# Mutating a nanobody against a putative ComF operon protein

Target, a putative ComF operon protein from Carboxydothermus: MPVLRNYTEEVVDEILQEILPTQDVCKCERCLLDIKAIALNQLPPKYVVTDKGEVITRLNFTKIADRTEVLTAVLRAIDKVKKNPSH

Starting nanobody (the binder), numbered sequentially along the chain: QVQLVESGGGLAKPGGSLRLSCVATGTVRNVLVRGWYRQAPGKDRELVAEIWLRGTIYYADSVKGRFTISRDDAKNAVYLQMSDLKSEDTAVYYCNIILLVFGADGTTHDEYWGQGTRVTVSS

This is the structural model for those sequences.
């Protein structure tokens, strides 16, 4: 069964999991969603169609430049929420 | 500053093994990602393997099951054990690290690359 996916959102989720423990920012549900929204709004989406449950490699999306771009956006989003929490 | 020194490249036969090493020197703090990339003639540079701060490891599909990434945080080193080498593994292999930089105005990052070490797999 085919599903529509956004690779950019998936990469943001992966990077957040690695970075958030290093950051002094509120990690409540609202603040985490706000961080994700701010980061995604600074990044181009990358929609693909896959079968449900299909494992996707990051190589087609996370070439060197794309990984760095996502990392920068996530760090800026965390800083914005750190200065201005949503709760 | 940070310098990355790669070693262990060379000539191998199909089915053979090589072990790449990358040692970081200088002000090496707060390493977020260590990785290996490769570039064959006429192709784009591609990710081979990476290991993240929390221990998450990612491999390219083309090397999964044949290559193993590891690290030694005390030596600021990352390794790539290459087994069952194939001619398509021929490339220049580059070490990469990304550091987090904590500042008063937020966190940024720095990225460093090694000079590359050549791996040639031929019969």
């Amino acid at each position: 069964m085919p599903v529509l996916r956004n690779y950019t959102e998936e990469v943001v989720d992966e990077i957040l999991q690695e970075i958030l423990p290093t950051q002094d920012v509120c990690k409540c549900e609202r603040c985490l969603l706000d961080i994700k929204a701010i980061a995604l709004n600074q990044l181009p989406p990358k929609y693909v169609v896959t079968d449900k449950g299909e494992v996707i490699t990051r190589l087609n999306f996370t070439k060197i430049a794309d990984r760095t771009e996502v990392l920068t956006a996530v760090l800026r989003a965390i800083d914005k929420v750190k200065k201005n929490p949503s709760h | 500053q940070v310098q990355l020194v790669e070693s262990g490249g060379g000539l191998a036969k199909p089915g053979g093994s090589l072990r790449l090493s990358c040692v970081a020197t200088g002000t090496v703090r707060n390493v977020l990602v260590r990785g290996w990339y490769r570039q064959a003639p006429g192709k784009d540079r591609e990710l081979v393997a990476e290991i993240w701060l929390r221990g998450t490891i990612y491999y390219a599909d083309s090397v999964k099951g044949r290559f193993t990434i590891s690290r030694d945080d005390a030596k600021n080193a990352v390794y790539l054990q290459m087994s069952d080498l194939k001619s398509e593994d021929t490339a220049v292999y580059y070490c990469n690290i990304i550091l987090l930089v904590f500042g008063a105005d937020g966190t940024t990052h720095d990225e460093y690359w090694g000079q590359g070490t050549r791996v040639t797999v031929s019969s």

Every structure and binding outcome described here came from computation, not from experiment.

1. The first mutant combined Glu50Gly, Arg54Glu and Gly106Pro. In CDR2, Glu50 had formed salt bridges with target Arg58 and Arg67, while Arg54 lay against target Glu18 and Pro21, with a backbone hydrogen bond to Glu18. Gly106 in CDR3 grazed target Asp79. Once these mutations were introduced, the predicted interaction weakened greatly, and no reliable pose emerged. Removing the salt bridges and placing an acid beside Glu18 were both plausible causes. The starting design remained the running best.

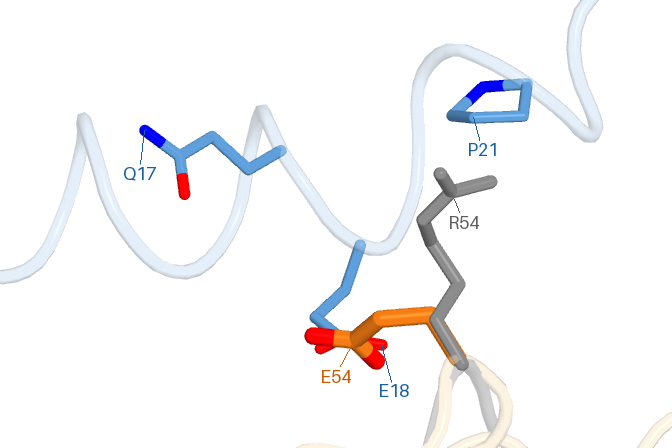
Arg54Glu near target Gln17, Glu18 and Pro21, with the mutant laid onto the earlier pose (old side chain gray, new orange, target residues blue). Dashes in these pictures mark polar contacts in a single prediction; a bond that most other predictions lack is treated as absent in the text.

2. Thr108Leu altered a CDR3 residue that only brushed target Leu75. Grafting it onto the running best sharply loosened the predicted grip, and it was dropped. The mutant could not be placed with confidence. So light a contact did not explain the loss, though threonine may have supported the loop's shape.

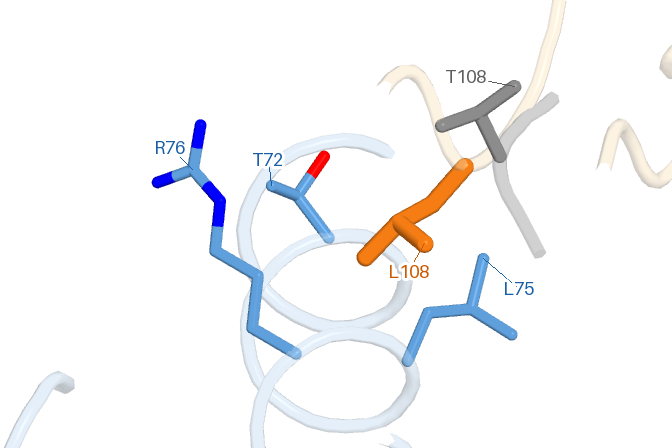
Thr108Leu with target Thr72, Leu75 and Arg76.

3. Glu50Leu, Asn96Val and Phe102Tyr came together. Glu50 had paired with the two target arginines; in CDR3, Asn96 hydrogen-bonded to target Arg67 and Phe102 rested on target Thr22. The mutant showed poorer predicted binding and was set aside. Leu50 scarcely reached Arg67, Val96 made no lasting contact, and Tyr102 only skimmed target Thr22 and Gln23. Replacing two polar partners of Arg67 with hydrocarbon probably cost binding, although no mutation was isolated.

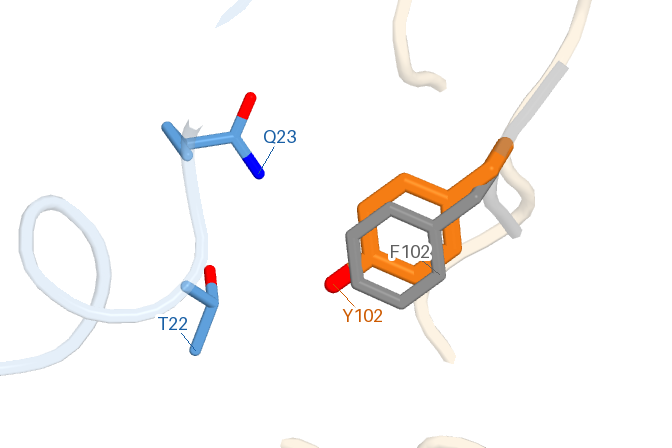
Phe102Tyr with target Thr22 and Gln23.

4. Glu111Leu changed a CDR3 residue in marginal contact with target Ile64, Arg67 and Thr68. It left the nanobody a stronger predicted binder and became the running best. Leu111 packed against Ile64, whose nonpolar surface probably suited leucine better than a carboxylate. Binder Arg45 left Ile64, but the framework gained contacts: Asp44 with target Lys63, Asp61 with target Leu59, and a backbone hydrogen bond from Leu47 to target Thr62.

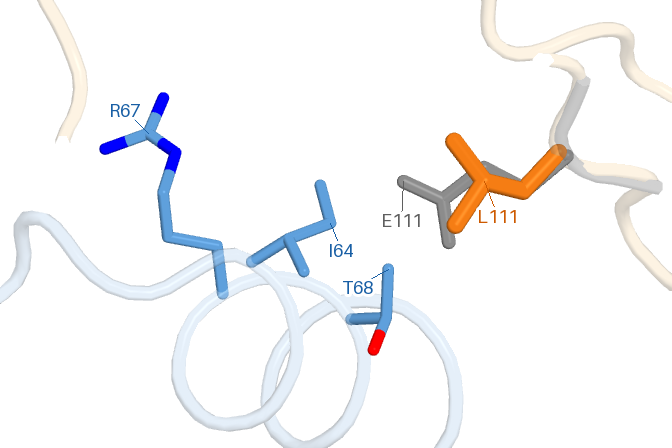
Glu111Leu with target Ile64, Arg67 and Thr68.

5. His109Tyr replaced a CDR3 residue that lay on target Thr68, Leu71 and Leu75 and hydrogen-bonded to target Thr72. The change was about neutral for predicted binding and was not kept. Tyr109 held only Thr68 and Leu71, and binder Leu100 also lost target Leu75. The larger ring may have compensated, and the hydrogen bond appeared dispensable.

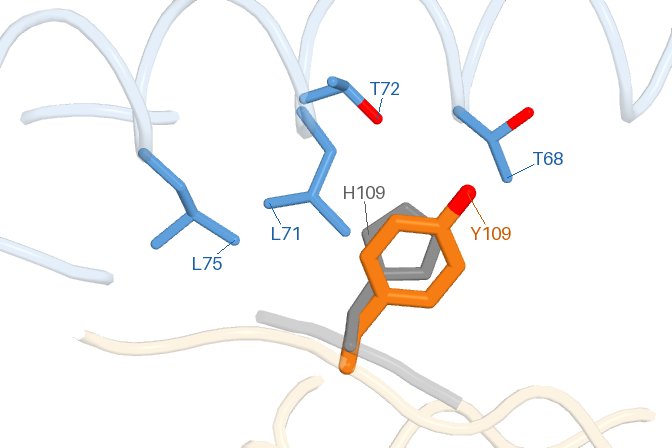
His109Tyr with target Thr68, Leu71, Thr72 and Leu75.

6. Leu99Met concerned a CDR3 residue with no persistent target contact. Predicted affinity was similar to that of the running best, which stood. Met99 also stayed clear of the target, so exchanging one nonpolar side chain for another presumably mattered little.

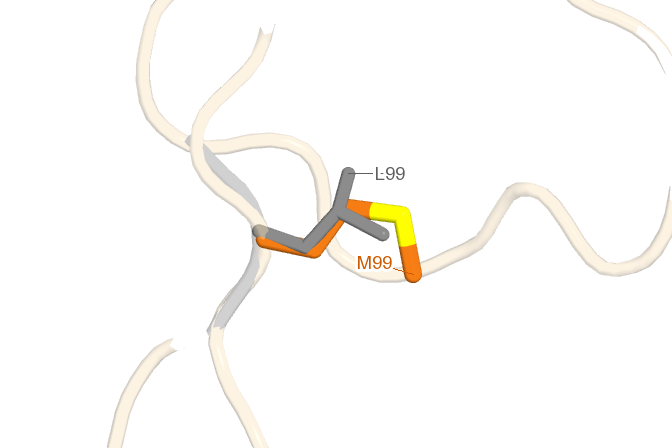
Leu99Met, with no target residue near enough to draw.

7. Tyr58Val was combined with Phe102Tyr and His109Tyr. Tyr58 in CDR2 had rested on target Glu14 and Arg58, Phe102 on target Thr22, and His109 on the target helix from Thr68 to Leu75. Once all three were introduced, the predicted interaction strengthened, and this mutant became the running best. Val58 made no stable contact, Tyr102 grazed target Thr22 and Gln23, and Tyr109 lay on Thr68 and Leu71. Binder Glu50 lost its salt bridge to target Arg58. These contacts did not explain the gain. His109Tyr alone had been neutral, which pointed to the other mutations or to the combination.

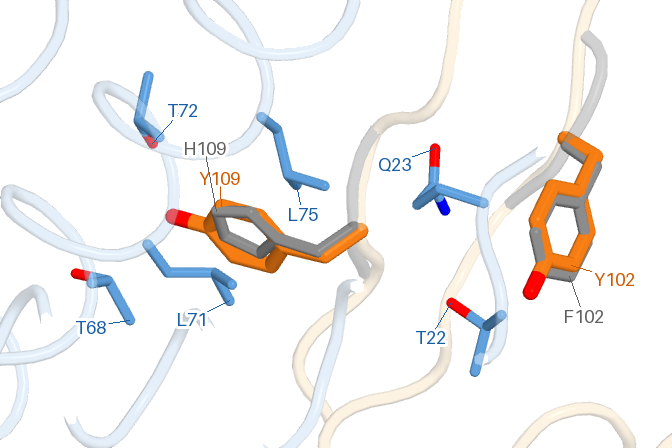
His109Tyr and Phe102Tyr with target Thr22, Gln23, Thr68, Leu71, Thr72 and Leu75.

8. Thr56Asn altered a CDR2 residue hydrogen-bonded to target Glu18. Grafting it onto the running best left the predicted grip essentially unchanged, and Thr56 was retained. Asn56 made only glancing contact with Glu18, suggesting that this hydrogen bond contributed little.

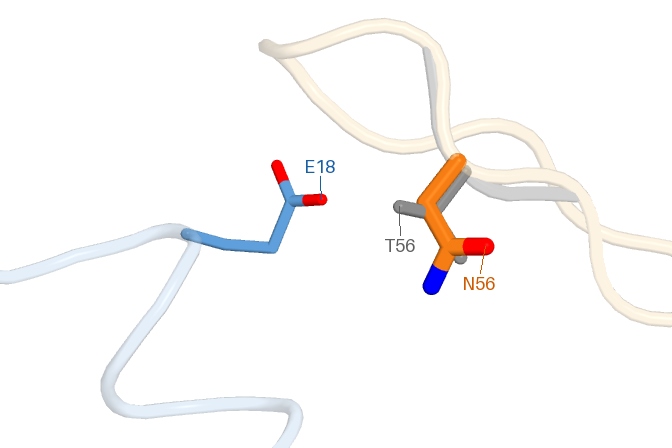
Thr56Asn with target Glu18.

9. Val33Tyr enlarged a CDR1 residue that had no regular contact with the target. The mutant showed better predicted binding and became the running best. Tyr33 packed against target Ile64 and Arg67, while binder Tyr37 gained contact with target Lys63 and binder Trp52 with Arg67. The ring apparently spanned a gap that valine could not, offering a flat face well suited to isoleucine and arginine side chains.

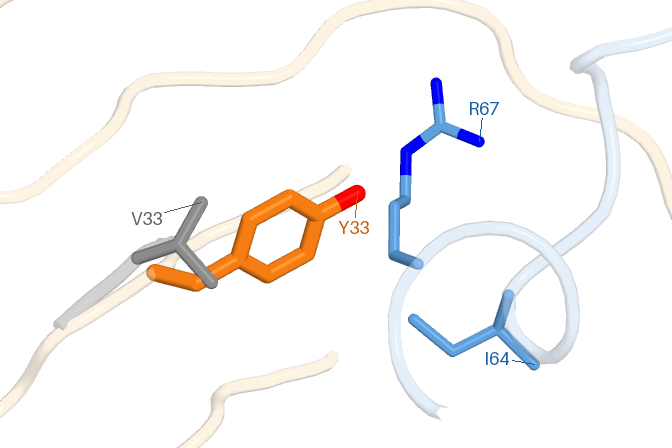
Val33Tyr with target Ile64 and Arg67.

10. Tyr109Phe removed the hydroxyl from the ring lying on target Thr68 and Leu71. It left the nanobody a much weaker predicted binder and was rejected. Phe109 sat farther along the helix, on target Thr72, Leu75 and Arg76. Binder Arg54 gained a salt bridge to target Glu18, but binder Tyr37 and Asp44 both lost target Lys63. Since histidine and tyrosine had both served, a polar group may have helped to position this ring.

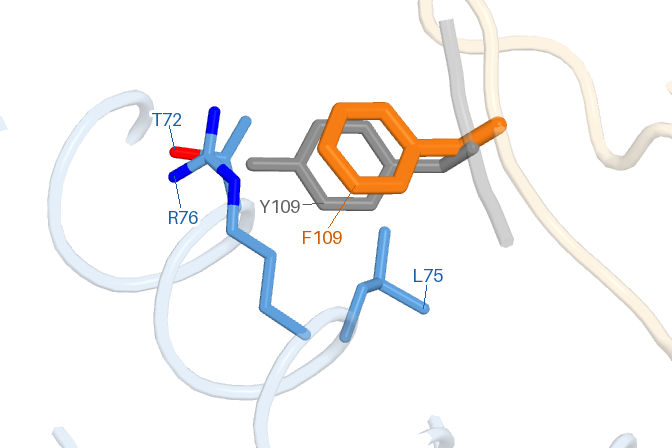
Tyr109Phe with target Thr72, Leu75 and Arg76, the old binder laid onto the new pose.

11. Leu53Arg, Leu99Ile and Tyr102Phe were made together. Leu53 in CDR2 had a backbone hydrogen bond to target Glu18, Leu99 had no lasting contact, and Tyr102 brushed target Thr22 and Gln23. The changes were roughly neutral for predicted binding and were not carried forward. Arg53 formed a salt bridge with Glu18, Phe102 settled on Thr22, and Ile99 stayed out of contact. However, binder Trp52 lost its packing on Glu18 and Arg54 its backbone bond there, so gains and losses may have cancelled.

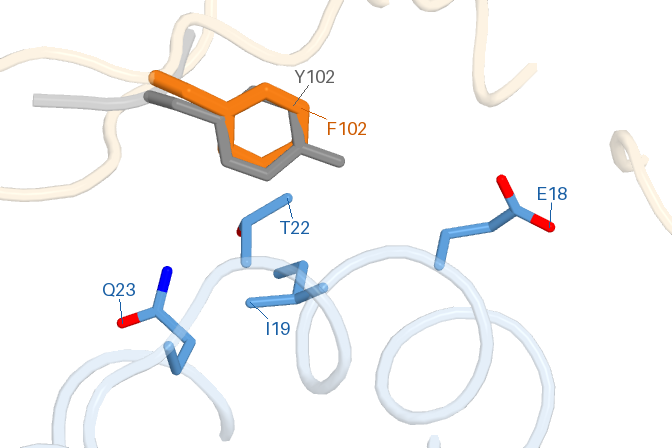
Tyr102Phe with target Glu18, Ile19, Thr22 and Gln23, the old binder laid onto the new pose.

12. The next mutant carried Leu53Glu, Thr56Ser and Thr108Val. Leu53 and Thr56 had both hydrogen-bonded to target Glu18, and Thr108 grazed target Leu75. Predicted affinity was far lower than that of the running best, which was kept. Ser56 preserved its bond, but Glu53 and Val108 made no sustained contact. The pose shifted, and binder Tyr33 lost target Ile64 and Arg67. Repulsion between Glu53 and Glu18 was one candidate cause; losing Thr108, costly in the second mutant, was another.

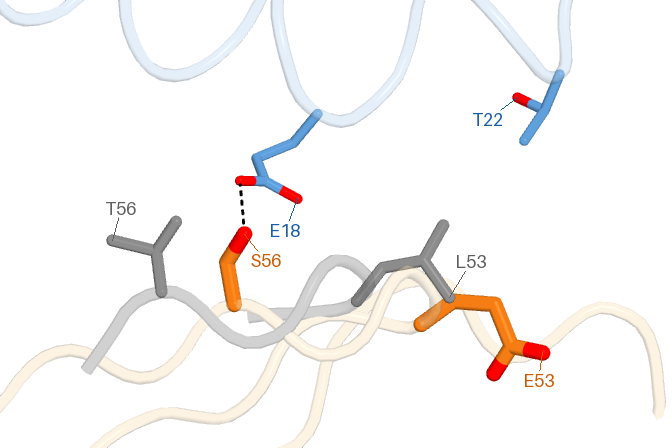
Thr56Ser and Leu53Glu with target Glu18 and Thr22.

13. Glu50Asn was joined by Tyr102Val and Gly106Tyr. In the running best, Glu50 again bridged target Arg58 and Arg67, while Tyr102 lightly touched target Thr22 and Gln23, and Gly106 target Asp79. Once these mutations were introduced, the predicted interaction weakened markedly, and they were discarded. Asn50 hardly reached Arg67, Val102 lost contact, and Tyr106 only skimmed target Asp79 and Lys82. A neutral amide could not replace the salt bridges, a likely contributor, though the loss of glycine might also have strained CDR3.

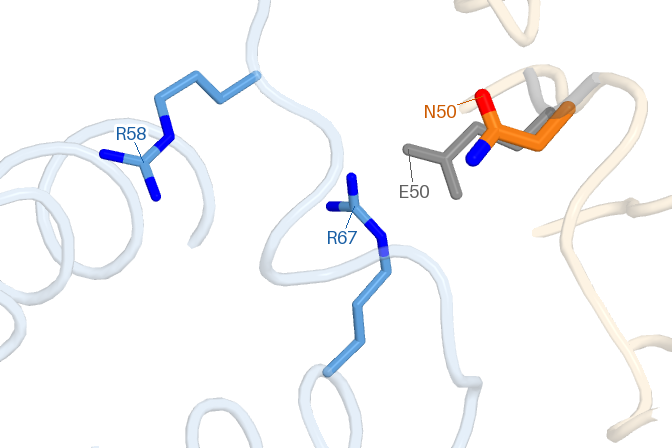
Glu50Asn with target Arg58 and Arg67.

14. Leu100Phe, Thr107Ser and Tyr109Phe all fell in CDR3. Leu100 had rested on target Ile19 and Thr22, Thr107 hydrogen-bonded to target Gln23 and lay on target Leu75, and Tyr109 covered target Thr68 and Leu71. Grafting them onto the running best greatly loosened the predicted grip, and none was kept. No dependable pose was found. Tyr109Phe alone had caused a large loss, so the other two could not be judged.

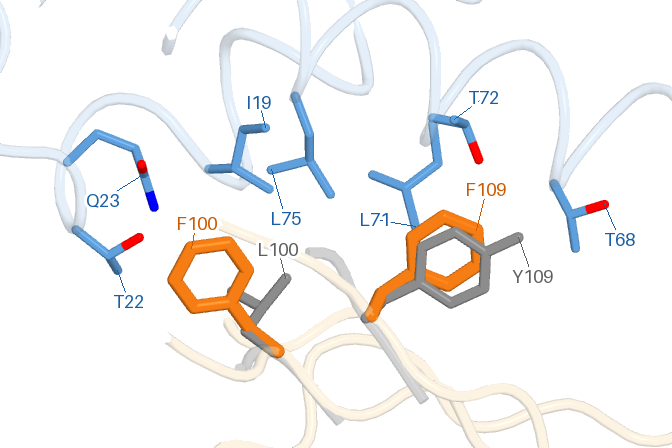
Tyr109Phe and Leu100Phe with target Ile19, Thr22, Gln23, Thr68, Leu71, Thr72 and Leu75.

15. Val58Ile lengthened a CDR2 residue that by now packed against target Arg58. The mutant showed practically unchanged predicted binding, and Val58 stayed. Ile58 made no consistent contact, suggesting that this packing was of minor importance.

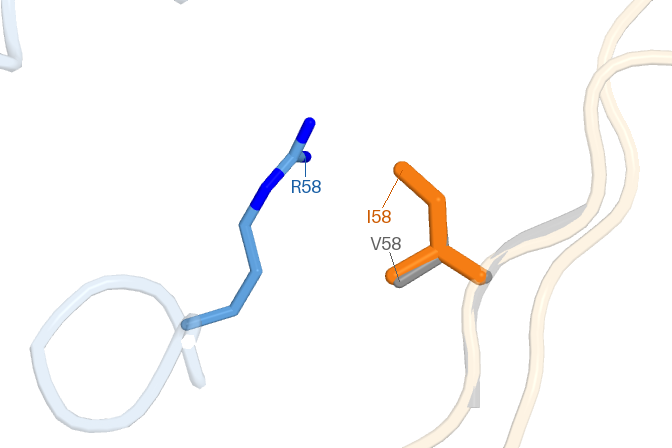
Val58Ile with target Arg58.

16. Trp52Tyr shrank the CDR2 ring that lay against target Ile15, Glu18 and Arg67. It left the nanobody a far weaker predicted binder and was not adopted. Tyr52 touched target Glu18 and Ile19 instead, and the pose moved: binder Leu32 lost target Leu71, and Tyr33 lost target Ile64 and Arg67. The broad indole was probably needed to reach both target helices at once.

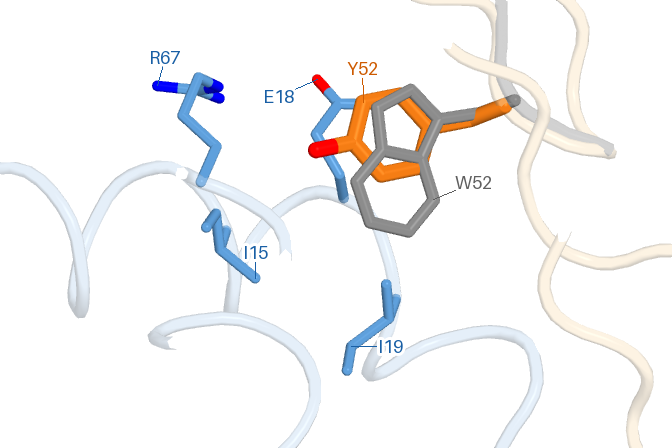
Trp52Tyr with target Ile15, Glu18, Ile19 and Arg67, the old binder laid onto the new pose.

The best design overall was the ninth mutant, carrying Val33Tyr, Tyr58Val, Phe102Tyr, His109Tyr and Glu111Leu. Its interface was modelled with confidence, and its predicted binding was far better than that of the starting nanobody.

Final sequence: QVQLVESGGGLAKPGGSLRLSCVATGTVRNVLYRGWYRQAPGKDRELVAEIWLRGTIVYADSVKGRFTISRDDAKNAVYLQMSDLKSEDTAVYYCNIILLVYGADGTTYDLYWGQGTRVTVSS

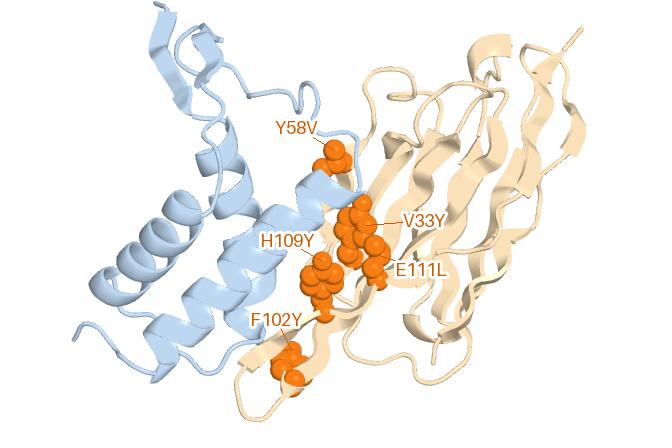
The whole final complex, with the target pale blue, the binder pale orange and side chains that differ from the start as orange spheres.

Against this target, the predictions favored nonpolar and aromatic cover around its Ile64 and Arg67, supplied by binder Leu111 and Tyr33 alongside framework Tyr37 and Trp113. They favored tryptophan at binder position 52, spanning target Ile15, Glu18 and Arg67, and a ring with a polar group, tyrosine or histidine, at 109 against target Thr68 and Leu71. Glu50 appeared to suit the target's two arginines: every mutant lacking it fared worse, although each carried other mutations.

The modelled interface also placed binder Leu32 and Ile98 on target Leu71, Leu100 on target Ile19 and Thr22, Thr107 on target Gln23 and Leu75, and Asp44 on target Lys63, but none was tested alone. Binder positions 56, 58 and 99 tolerated the conservative exchanges tried.

The predictions argued against Trp52Tyr, Tyr109Phe and Thr108Leu, each very costly by itself. Less certainly, since the evidence came from combined mutations, they disfavored removing the charge at binder position 50, replacing Gly106, or placing an acid at 53 or 54 beside target Glu18.